The target is a type II toxin-antitoxin system PemK/MazF family toxin from an unclassified Lactobacillus.

Target sequence: MTTNFNVNDIVDAYVTYFEGEGGKRRPVLVVGRDNDTVDVLKITSKYEGKSKSVKAHRYPLKDWQIEGLSKSSYVDIMAIQKLYIPEQRYMIKRGTITDDDLEGLAKFITKYA

Starting nanobody, numbered sequentially: QVQLQESGGGLVQAGGSLRLSCAASGSTGILYVMGWYRQAPGKQRELVAHSILDIGTEYADSVKGRFTISRDNAKNTVYLQMNSLKPEDTAVYYCNASPKDWEGKFVEYWGQGTQVTVSS

Folding the sequences together gives this model.
Amino acid sequence: MTTNFNVNDIVDAYVTYFEGEGGKRRPVLVVGRDNDTVDVLKITSKYEGKSKSVKAHRYPLKDWQIEGLSKSSYVDIMAIQKLYIPEQRYMIKRGTITDDDLEGLAKFITKYA
Amino acid sequence: QVQLQESGGGLVQAGGSLRLSCAASGSTGILYVMGWYRQAPGKQRELVAHSILDIGTEYADSVKGRFTISRDNAKNTVYLQMNSLKPEDTAVYYCNASPKDWEGKFVEYWGQGTQVTVSS
């Protein structure tokens, strides 16, 4: 199976909810690849009103506009999921994370992990 | 439970090269950070290199430009290519990994180490 999506791509994909059943389509950052699977981190626009613990693992994207996002967005470094590409009906690329945000995100993960 | 197994250490002449491997097995999940530390006799253990998912790497200043970390997600294996080796690189090299446990917290695992000896 050929792959249309690479590490550092920001894509719309179906992501299951952490709690309960179901999921929704949302932007995710591809952070790993293995054959027909990708590892993704959830991207969210929610930050205000969240606990200190939740805010501590949401990295603020600096260049979200040119990265293909419609509003200020955060990468949730704790919300990782493995996706099986053939089961995705509509994985659509929005953009690619910039080098500046990639460097910042990697350092953010290293400090937290 | 995660087990880390290093390989590829040995004796090499200064200026030479070695490639270390570290395979992770067990209930690994997604390994956010994998990497290498080293400890020479009488010294504290120091970071050599980290691989942060597939998106980033971090290197100690003393090894930048000479060492390259990479990972193979299919094999849950991280590699350290060591070029232009110097006698001061002599140490036991330890593999390190930080998966999440069942509660979503990071847990640190270490290998048993592999000896690298660089003769002048």
């Amino acid at each position: 199976m050929t792959t249309n999506f690479n590490v550092n791509d920001i894509v719309d994909a179906y992501v299951t909810y952490f709690e309960g059943e179901g999921g929704k389509r949302r932007p995710v950052l591809v952070v790993g690849r293995d054959n027909d699977t990708v590892d993704v981190l959830k991207i969210t626009s929610k930050y205000e009103g969240k606990s200190k613990s939740v805010k501590a693992h949401r990295y603020p994207l600096k260049d979200w506009q040119i990265e293909g996002l419609s509003k200020s967005s955060y990468v949730d470094i704790m919300a990782i999921q493995k996706l099986y590409i053939p089961e995705q009906r509509y994985m659509i690329k929005r953009g690619t994370i910039t080098d500046d945000d990639l460097e910042g995100l990697a350092k953010f993960i290293t400090k937290y992990a | 439970q995660v087990q880390l197994q290093e390989s590829g250490g040995g004796l090499v002449q200064a200026g030479g090269s070695l490639r270390l491997s570290c395979a992770a097995s067990g209930s690994t999940g997604i390994l956010y950070v994998m990497g290498w530390y080293r400890q020479a006799p009488g010294k504290q253990r120091e970071l050599v290199a980290h691989s942060i998912l597939d998106i980033g790497t971090e290197y100690a200043d003393s090894v930048k430009g000479r060492f390259t970390i990479s990972r193979d997600n299919a094999k849950n294996t991280v590699y350290l290519q060591m070029n232009s080796l110097k006698p001061e690189d002599t140490a036991v090299y330890y593999c390190n990994a930080s998966p999440k446990d069942w509660e979503g917290k990071f847990v640190e695992y270490w290998g048993q180490g592999t000896q690298v000896t660089v003769s002048s």

All structures and effects on binding here are a model's predictions, not measurements.

## Variant 1: positions 30 and 32

Problem: Would mutating the nanobody's isoleucine 30 to arginine and tyrosine 32 to histidine be a gain or a loss for binding?

Solution: A large predicted loss against the parent, our best design so far, which stays in place. In CDR1, Ile30 rests against target Asp39, Ile80 and Lys82, while Tyr32 hydrogen-bonds to the backbone of target Ile77. Polar replacements may suit this partly greasy patch poorly, but the variant cannot be placed reliably.

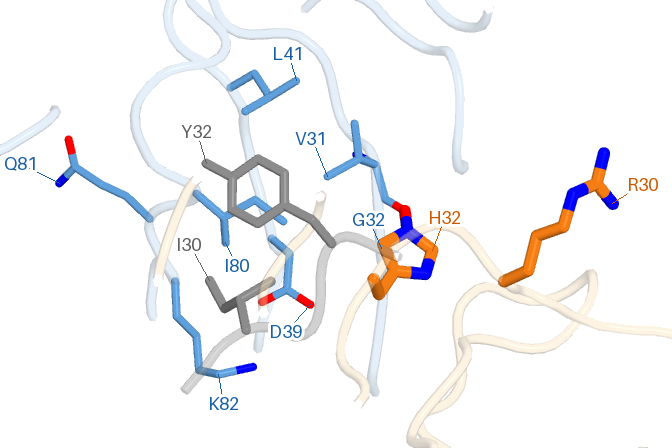
Isoleucine 30 to arginine and tyrosine 32 to histidine, old side chains gray and new orange, with target residues including Asp39, Ile80 and Lys82 in blue. In every panel, a dashed line is a polar contact in that particular model; some don't hold up in repeat predictions, and the text doesn't count them.

## Variant 2: positions 32, 55 and 56

Problem: What's the binding outcome of tyrosine 32 to tryptophan, isoleucine 55 to glutamate and glycine 56 to glutamine?

Solution: A large predicted reduction, with no dependable structure. The parent's Ile55, in CDR2, nestles among target Val31, Leu102 and Leu105. Burying a charge there is probably costly, though the other mutations may contribute.

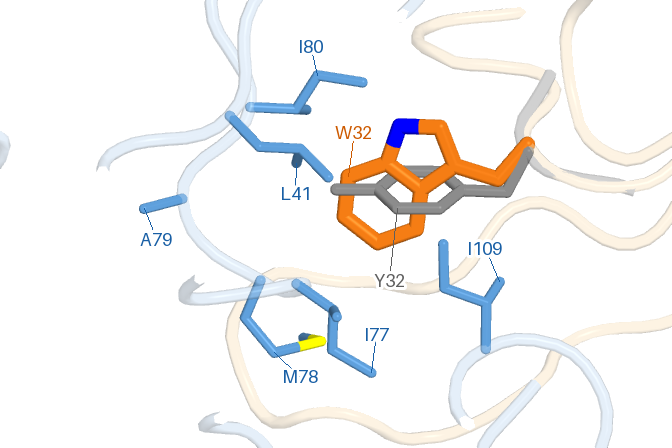
Tyrosine 32 to tryptophan, overlaid on the parent's pose near target Ile77 and Ile80.

## Variant 3: positions 33 and 55

Problem: For valine 33 to methionine with isoleucine 55 to leucine, which way does binding move?

Solution: Sharply downward in the prediction, and the binding geometry becomes uncertain. Val33 only grazes target Ile109 and Ala113. Methionine might crowd that spot, or leucine's different branching might fit the Ile55 pocket badly.

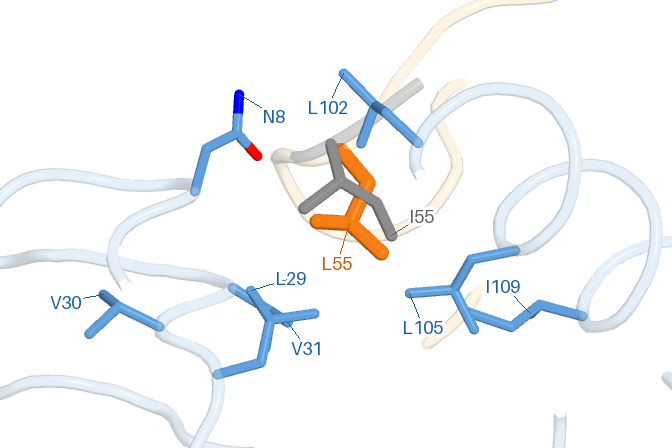
Isoleucine 55 to leucine, near target Val31, Leu102 and Leu105.

## Variant 4: positions 32, 53 and 106

Problem: Are tyrosine 32 to phenylalanine, leucine 53 to methionine and phenylalanine 106 to tyrosine expected to enhance or reduce affinity?

Solution: They are expected to reduce it greatly. Phenylalanine lacks the hydroxyl that Tyr32 offers the target backbone, while tyrosine adds one where Phe106 meets target Met78, Tyr112 and Ala113. Either could hurt, as could reshaping Leu53, but no trustworthy complex emerges to show how.

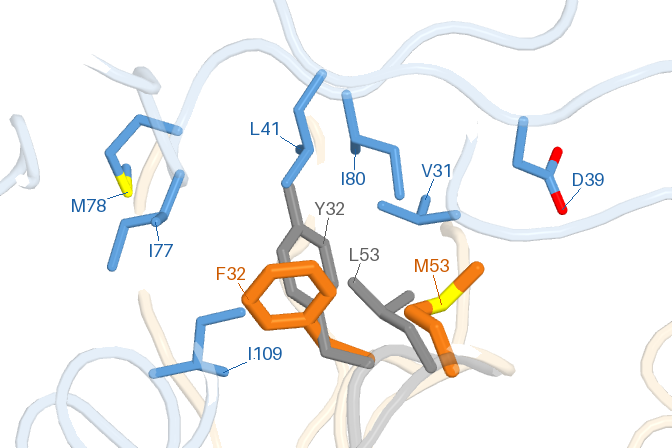
Tyrosine 32 to phenylalanine and leucine 53 to methionine, near target Val31, Ile77 and Ile80.

## Variant 5: positions 32 and 53

Problem: Would tyrosine 32 to isoleucine and leucine 53 to phenylalanine be a gain or a loss?

Solution: A predicted loss. Phe53 reaches beyond target Val31 to Leu41, Ile80 and Ile109. Ile32 keeps target Ile80 but gives up both its packing and its hydrogen bond with Ile77. The added hydrophobic contact apparently fails to compensate.

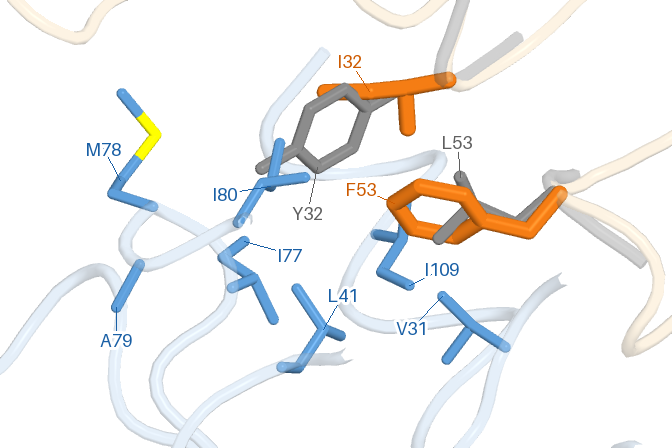
Leucine 53 to phenylalanine and tyrosine 32 to isoleucine, near target Leu41, Ile77 and Ile80.

## Variant 6: positions 33, 52 and 100

Problem: What comes of valine 33 to proline, isoleucine 52 to phenylalanine and lysine 100 to glutamine?

Solution: A large reduction in predicted binding, with no clear docking. In the parent, Ile52 lies against target Ala106 and Ile109, and Lys100 hydrogen-bonds to the backbone of target Met78. A ring could crowd the first site, and proline could distort CDR1.

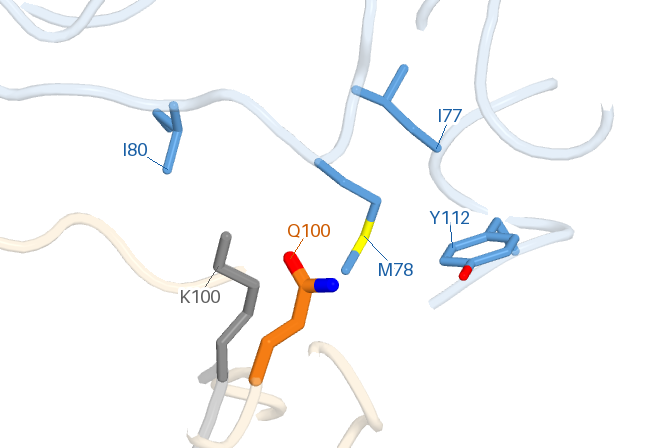
Lysine 100 to glutamine, overlaid on the parent's pose near target Met78 and Ile80.

## Variant 7: positions 52, 56 and 100

Problem: For isoleucine 52 to valine, glycine 56 to arginine and lysine 100 to arginine, which way does binding move?

Solution: Upward: predicted binding improves, and this becomes the parent. Val52 retains target Ala106 and Ile109. Where Gly56 only brushed target Ala106, Arg56 lies against both it and Glu103, and Ile55 picks up target Asn8.

Arg100, however, makes only glancing contacts, and the hydrogen bonds from position 100 to target Met78 and from Asp54 to target Arg33 disappear. Wider coverage of the target helix plausibly outweighs these losses, though no mutation is tested alone.

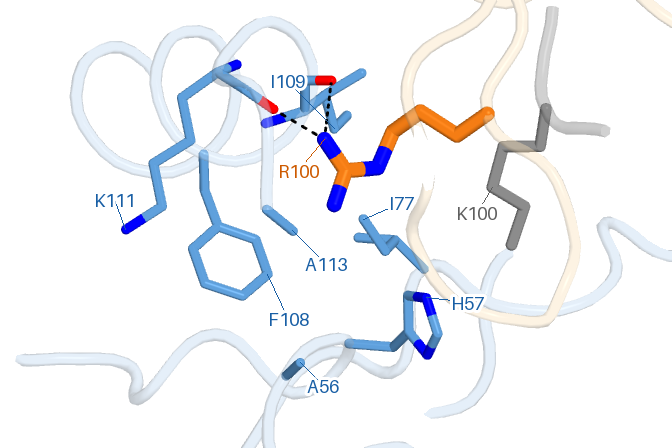
Lysine 100 to arginine, with the old binder overlaid on the new pose near target His57, Ile77 and Ala113.

## Variant 8: positions 32, 55 and 100

Problem: Should tyrosine 32 to leucine, isoleucine 55 to phenylalanine and arginine 100 to asparagine enhance or reduce affinity?

Solution: They are expected to reduce it sharply, and the complex is unresolved. Leucine cannot supply Tyr32's hydrogen bond, and phenylalanine may be too bulky for the pocket beside target Leu102 and Leu105.

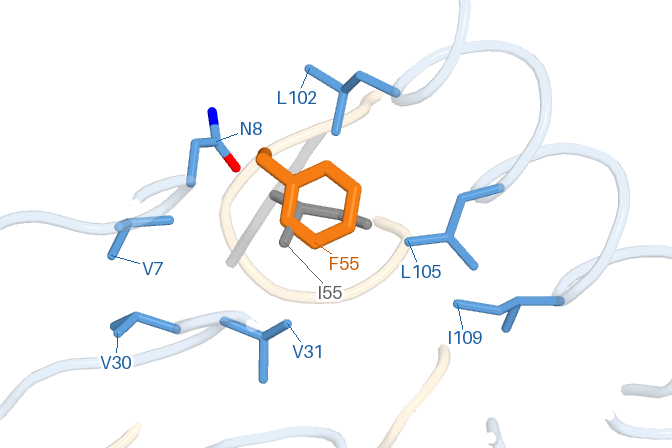
Isoleucine 55 to phenylalanine, near target Val31, Leu102 and Leu105.

## Variant 9: positions 104 and 108

Problem: Would glycine 104 to asparagine and glutamate 108 to lysine be a gain or a loss?

Solution: A predicted gain, and both are carried forward. Neither CDR3 position had a steady partner before. Now Asn104 meets target Met78 and Lys108 meets target Ala113, although Ile30 leaves target Asp39. Ala113 ends the target chain, so its carboxylate might favor lysine over glutamate, but no salt bridge is seen.

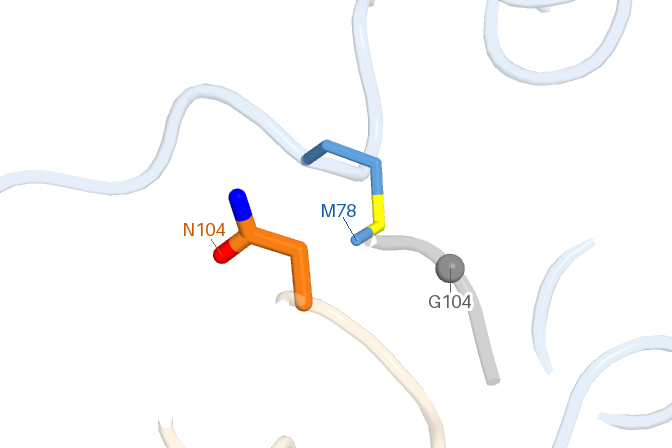
Glycine 104 to asparagine, with the old binder overlaid on the new pose beside target Met78.

## Variant 10: positions 58 and 108

Problem: What's the binding outcome of glutamate 58 to lysine and lysine 108 to aspartate?

Solution: A large predicted reduction. Position 58 has no steady contact either way. Position 108 and Val33 both lose target Ala113, and Phe106 loses target Met78. Trp102 picks up that methionine, and Arg56 trades packing for a salt bridge with target Glu103, but these seemingly cannot offset the loosening.

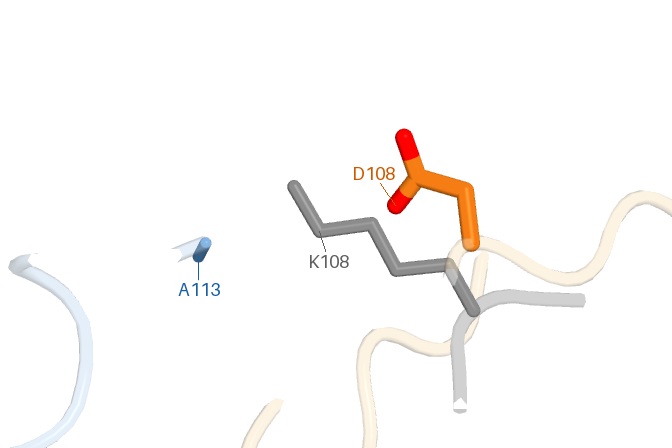
Lysine 108 to aspartate, near target Ala113.

## Variant 11: positions 55 and 106

Problem: In which direction do isoleucine 55 to aspartate and phenylalanine 106 to asparagine take binding?

Solution: Steeply downward in the model, which finds no convincing arrangement. Both mutations put small polar groups where hydrophobic ones sat, likely undermining the packing around target Leu102 and Tyr112.

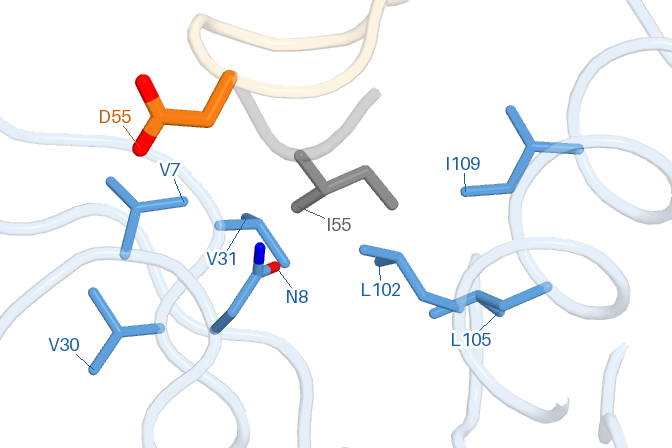
Isoleucine 55 to aspartate, overlaid on the parent's pose near target Val31, Leu102 and Leu105.

## Variant 12: positions 32 and 54

Problem: Are tyrosine 32 to threonine and aspartate 54 to leucine expected to enhance or reduce affinity?

Solution: They are expected to reduce it greatly. Thr32 loses the hydrogen bond to target Ile77 and the contact with Ile80, and only skims Ile109. Leu54 preserves contacts with target Val7 and Gly32 and the backbone bond to Val31. That points toward position 32 without isolating it.

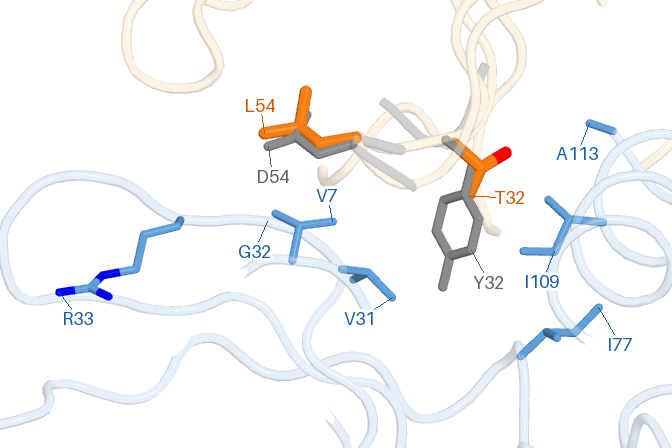
Aspartate 54 to leucine and tyrosine 32 to threonine, near target Val7, Val31 and Ile77.

## Variant 13: positions 54, 106 and 108

Problem: Would aspartate 54 to histidine, phenylalanine 106 to isoleucine and lysine 108 to serine be a gain or a loss?

Solution: A predicted loss. His54 keeps the same partners, but Ile106 no longer reaches target Met78, and Ser108 lets go of target Ala113. The shorter side chains seem unable to span this surface.

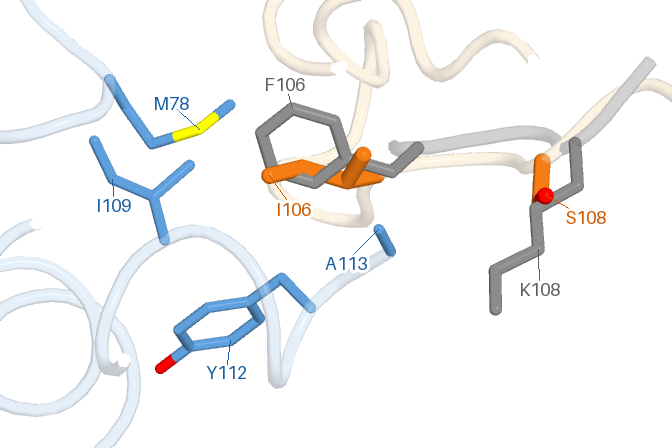
Phenylalanine 106 to isoleucine and lysine 108 to serine, near target Met78, Tyr112 and Ala113.

## Variant 14: positions 98 and 101

Problem: What's the binding outcome of serine 98 to methionine and aspartate 101 to glycine?

Solution: A predicted improvement, giving a new parent. Met98 keeps serine's contact with target Ala113 and adds Tyr112, whose ring suits a flexible hydrophobic neighbor. Gly101 just brushes target Met78, where aspartate had no steady partner.

Elsewhere, Arg100 shifts from target Met78 to Ile80, giving up a hydrogen bond it had regained. Asn104 gains target His57, and Ile30 moves from target Ile80 to Asp39. Both added packing and a more pliable loop may help.

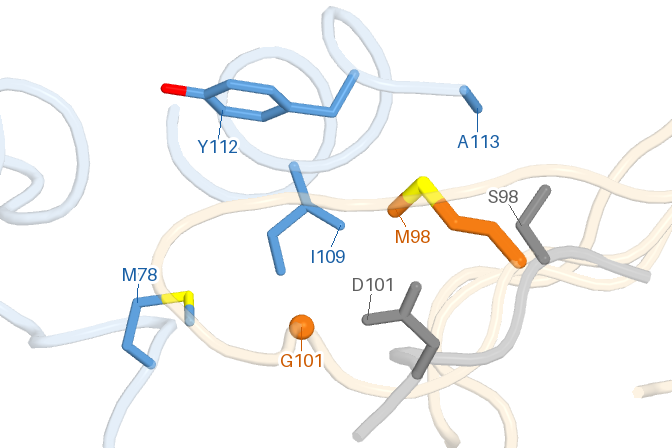
Serine 98 to methionine and aspartate 101 to glycine, near target Met78, Tyr112 and Ala113.

## Variant 15: positions 30, 54 and 106

Problem: For isoleucine 30 to asparagine, aspartate 54 to leucine and phenylalanine 106 to leucine, which way does binding move?

Solution: Downward: predicted binding deteriorates badly. Leu54 cannot make the hydrogen bond to target Arg33 that Asp54 has in this parent. Leu106 touches target Ala113 in place of Ile77, Met78 and Tyr112, and Asn30 swaps target Asp39 for Ile80. The missing bond and ring are both plausible causes.

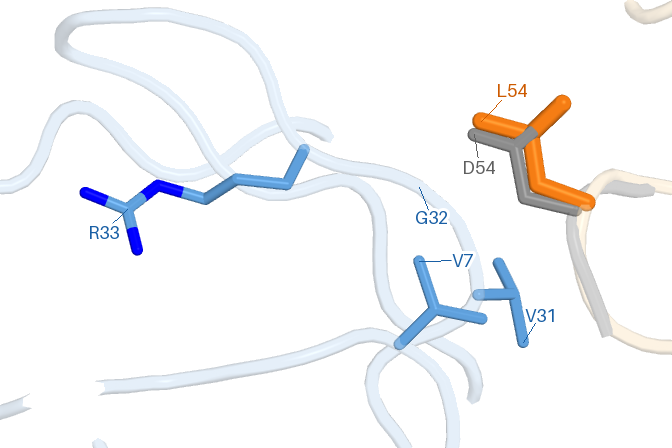
Aspartate 54 to leucine, near target Val7, Val31, Gly32 and Arg33.

## Variant 16: positions 56, 104 and 108

Problem: Should arginine 56 to tyrosine, asparagine 104 to glutamate and lysine 108 to glutamate enhance or reduce affinity?

Solution: They are expected to reduce it sharply. Tyr56 keeps arginine's partners, and Glu104 even adds hydrogen bonds to target Ser53 and His57. However, Glu108 loses target Ala113, His50 loses target Thr110, and Arg100 loses target Ile80. Those losses, or the more negative charge, may outweigh the new bonds.

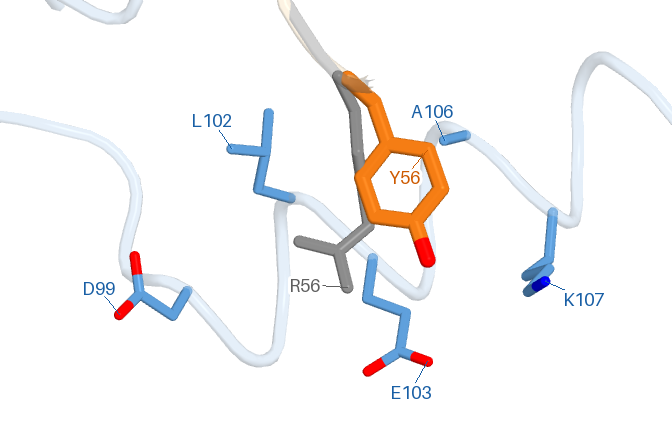
Arginine 56 to tyrosine, near target Glu103 and Ala106.

## Variant 17: positions 53, 56 and 105

Problem: Would leucine 53 to tyrosine, arginine 56 to glutamate and lysine 105 to arginine be a gain or a loss?

Solution: A large predicted loss, with no reliable placement. Glu56 could repel target Glu103, and Tyr53 would bring a hydroxyl to the greasy surface at target Val31. Lys105 scarcely touches the target, making it a weaker suspect.

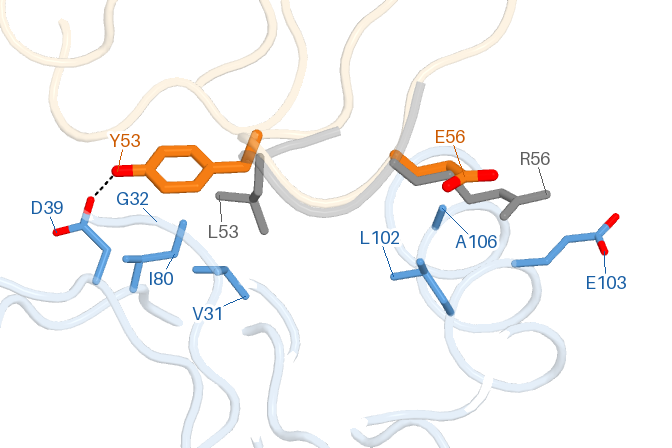
Leucine 53 to tyrosine and arginine 56 to glutamate, near target Val31 and Glu103.

## Variant 18: positions 55, 56 and 101

Problem: What comes of isoleucine 55 to leucine, arginine 56 to isoleucine and glycine 101 to asparagine?

Solution: A large reduction in predicted binding. Leu55 holds target Val31 and Leu102 but loses Asn8 and Leu105. Ile56 drops target Glu103 and hardly reaches Ala106, while Asn101 has no lasting contact. Thinner CDR2 packing is a likely contributor.

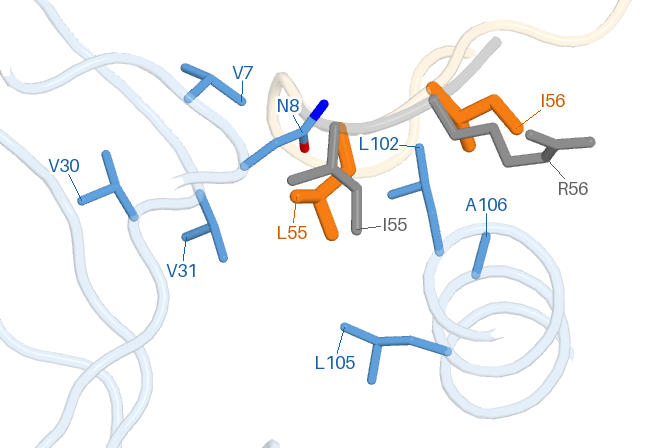
Isoleucine 55 to leucine and arginine 56 to isoleucine, near target Asn8, Leu105 and Ala106.

## Variant 19: positions 56, 101 and 102

Problem: In which direction do arginine 56 to tyrosine, glycine 101 to aspartate and tryptophan 102 to serine take binding?

Solution: Downward: predicted binding weakens. Tyr56 retains target Glu103 and Ala106, while positions 101 and 102 lose their faint contact with target Met78. Arg100 returns from target Ile80 to Met78, and Asn104 leaves target His57. Variant 18 shows the same shifts, suggesting that Gly101 helps shape the loop.

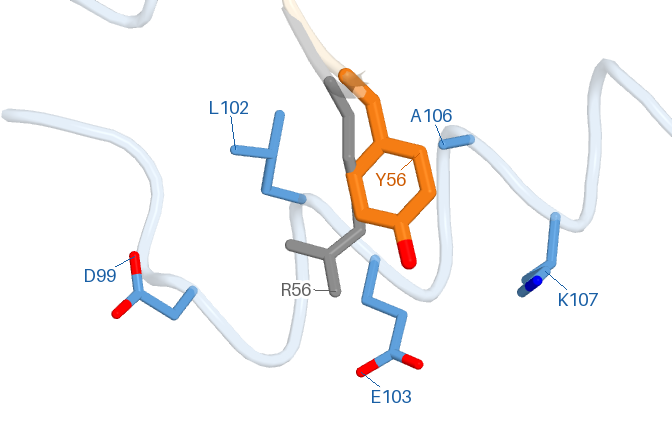
Arginine 56 to tyrosine, near target Glu103, Ala106 and Lys107.

## What the target wants

The best design is variant 14, which combines its own mutations with those of variants 7 and 9 and is predicted to bind far better than the start, with a confidently modelled interface.

Final sequence: QVQLQESGGGLVQAGGSLRLSCAASGSTGILYVMGWYRQAPGKQRELVAHSVLDIRTEYADSVKGRFTISRDNAKNTVYLQMNSLKPEDTAVYYCNAMPRGWENKFVKYWGQGTQVTVSS

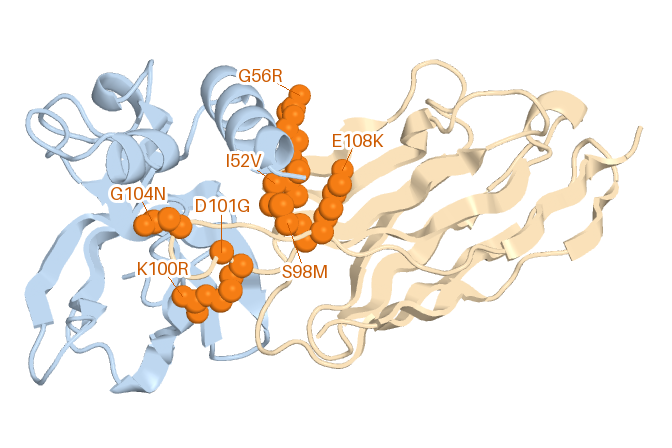
The final complex, with the target pale blue, the binder pale orange and side chains that differ from the start as orange spheres.

Because mutations always come in groups here, preferences at single positions are inferences. The predictions favor keeping three anchors: Tyr32, with its ring against target Ile80 and Ile109 and its hydrogen bond to Ile77; Ile55, a branched hydrophobe among target Val31, Leu102 and Leu105; and Phe106, an aromatic spanning target Ile77, Met78 and Tyr112. Every variant that changes one fares worse, even when the swap is conservative.

In CDR2, they favor modest hydrophobes at 52 and 53, aspartate at 54 for bonding to the target backbone, and a long, positive arginine at 56 beside target Glu103. In CDR3, they favor Met98 and Lys108 reaching the target's C-terminal end, a flexible Gly101, and Arg100 and Asn104 against target Ile80 and His57.

The predictions argue against charge or a different shape at 55, acids at 56 or 108, and smaller side chains at 32 or 106. New contacts elsewhere do not make up for losing an anchor in any of these variants.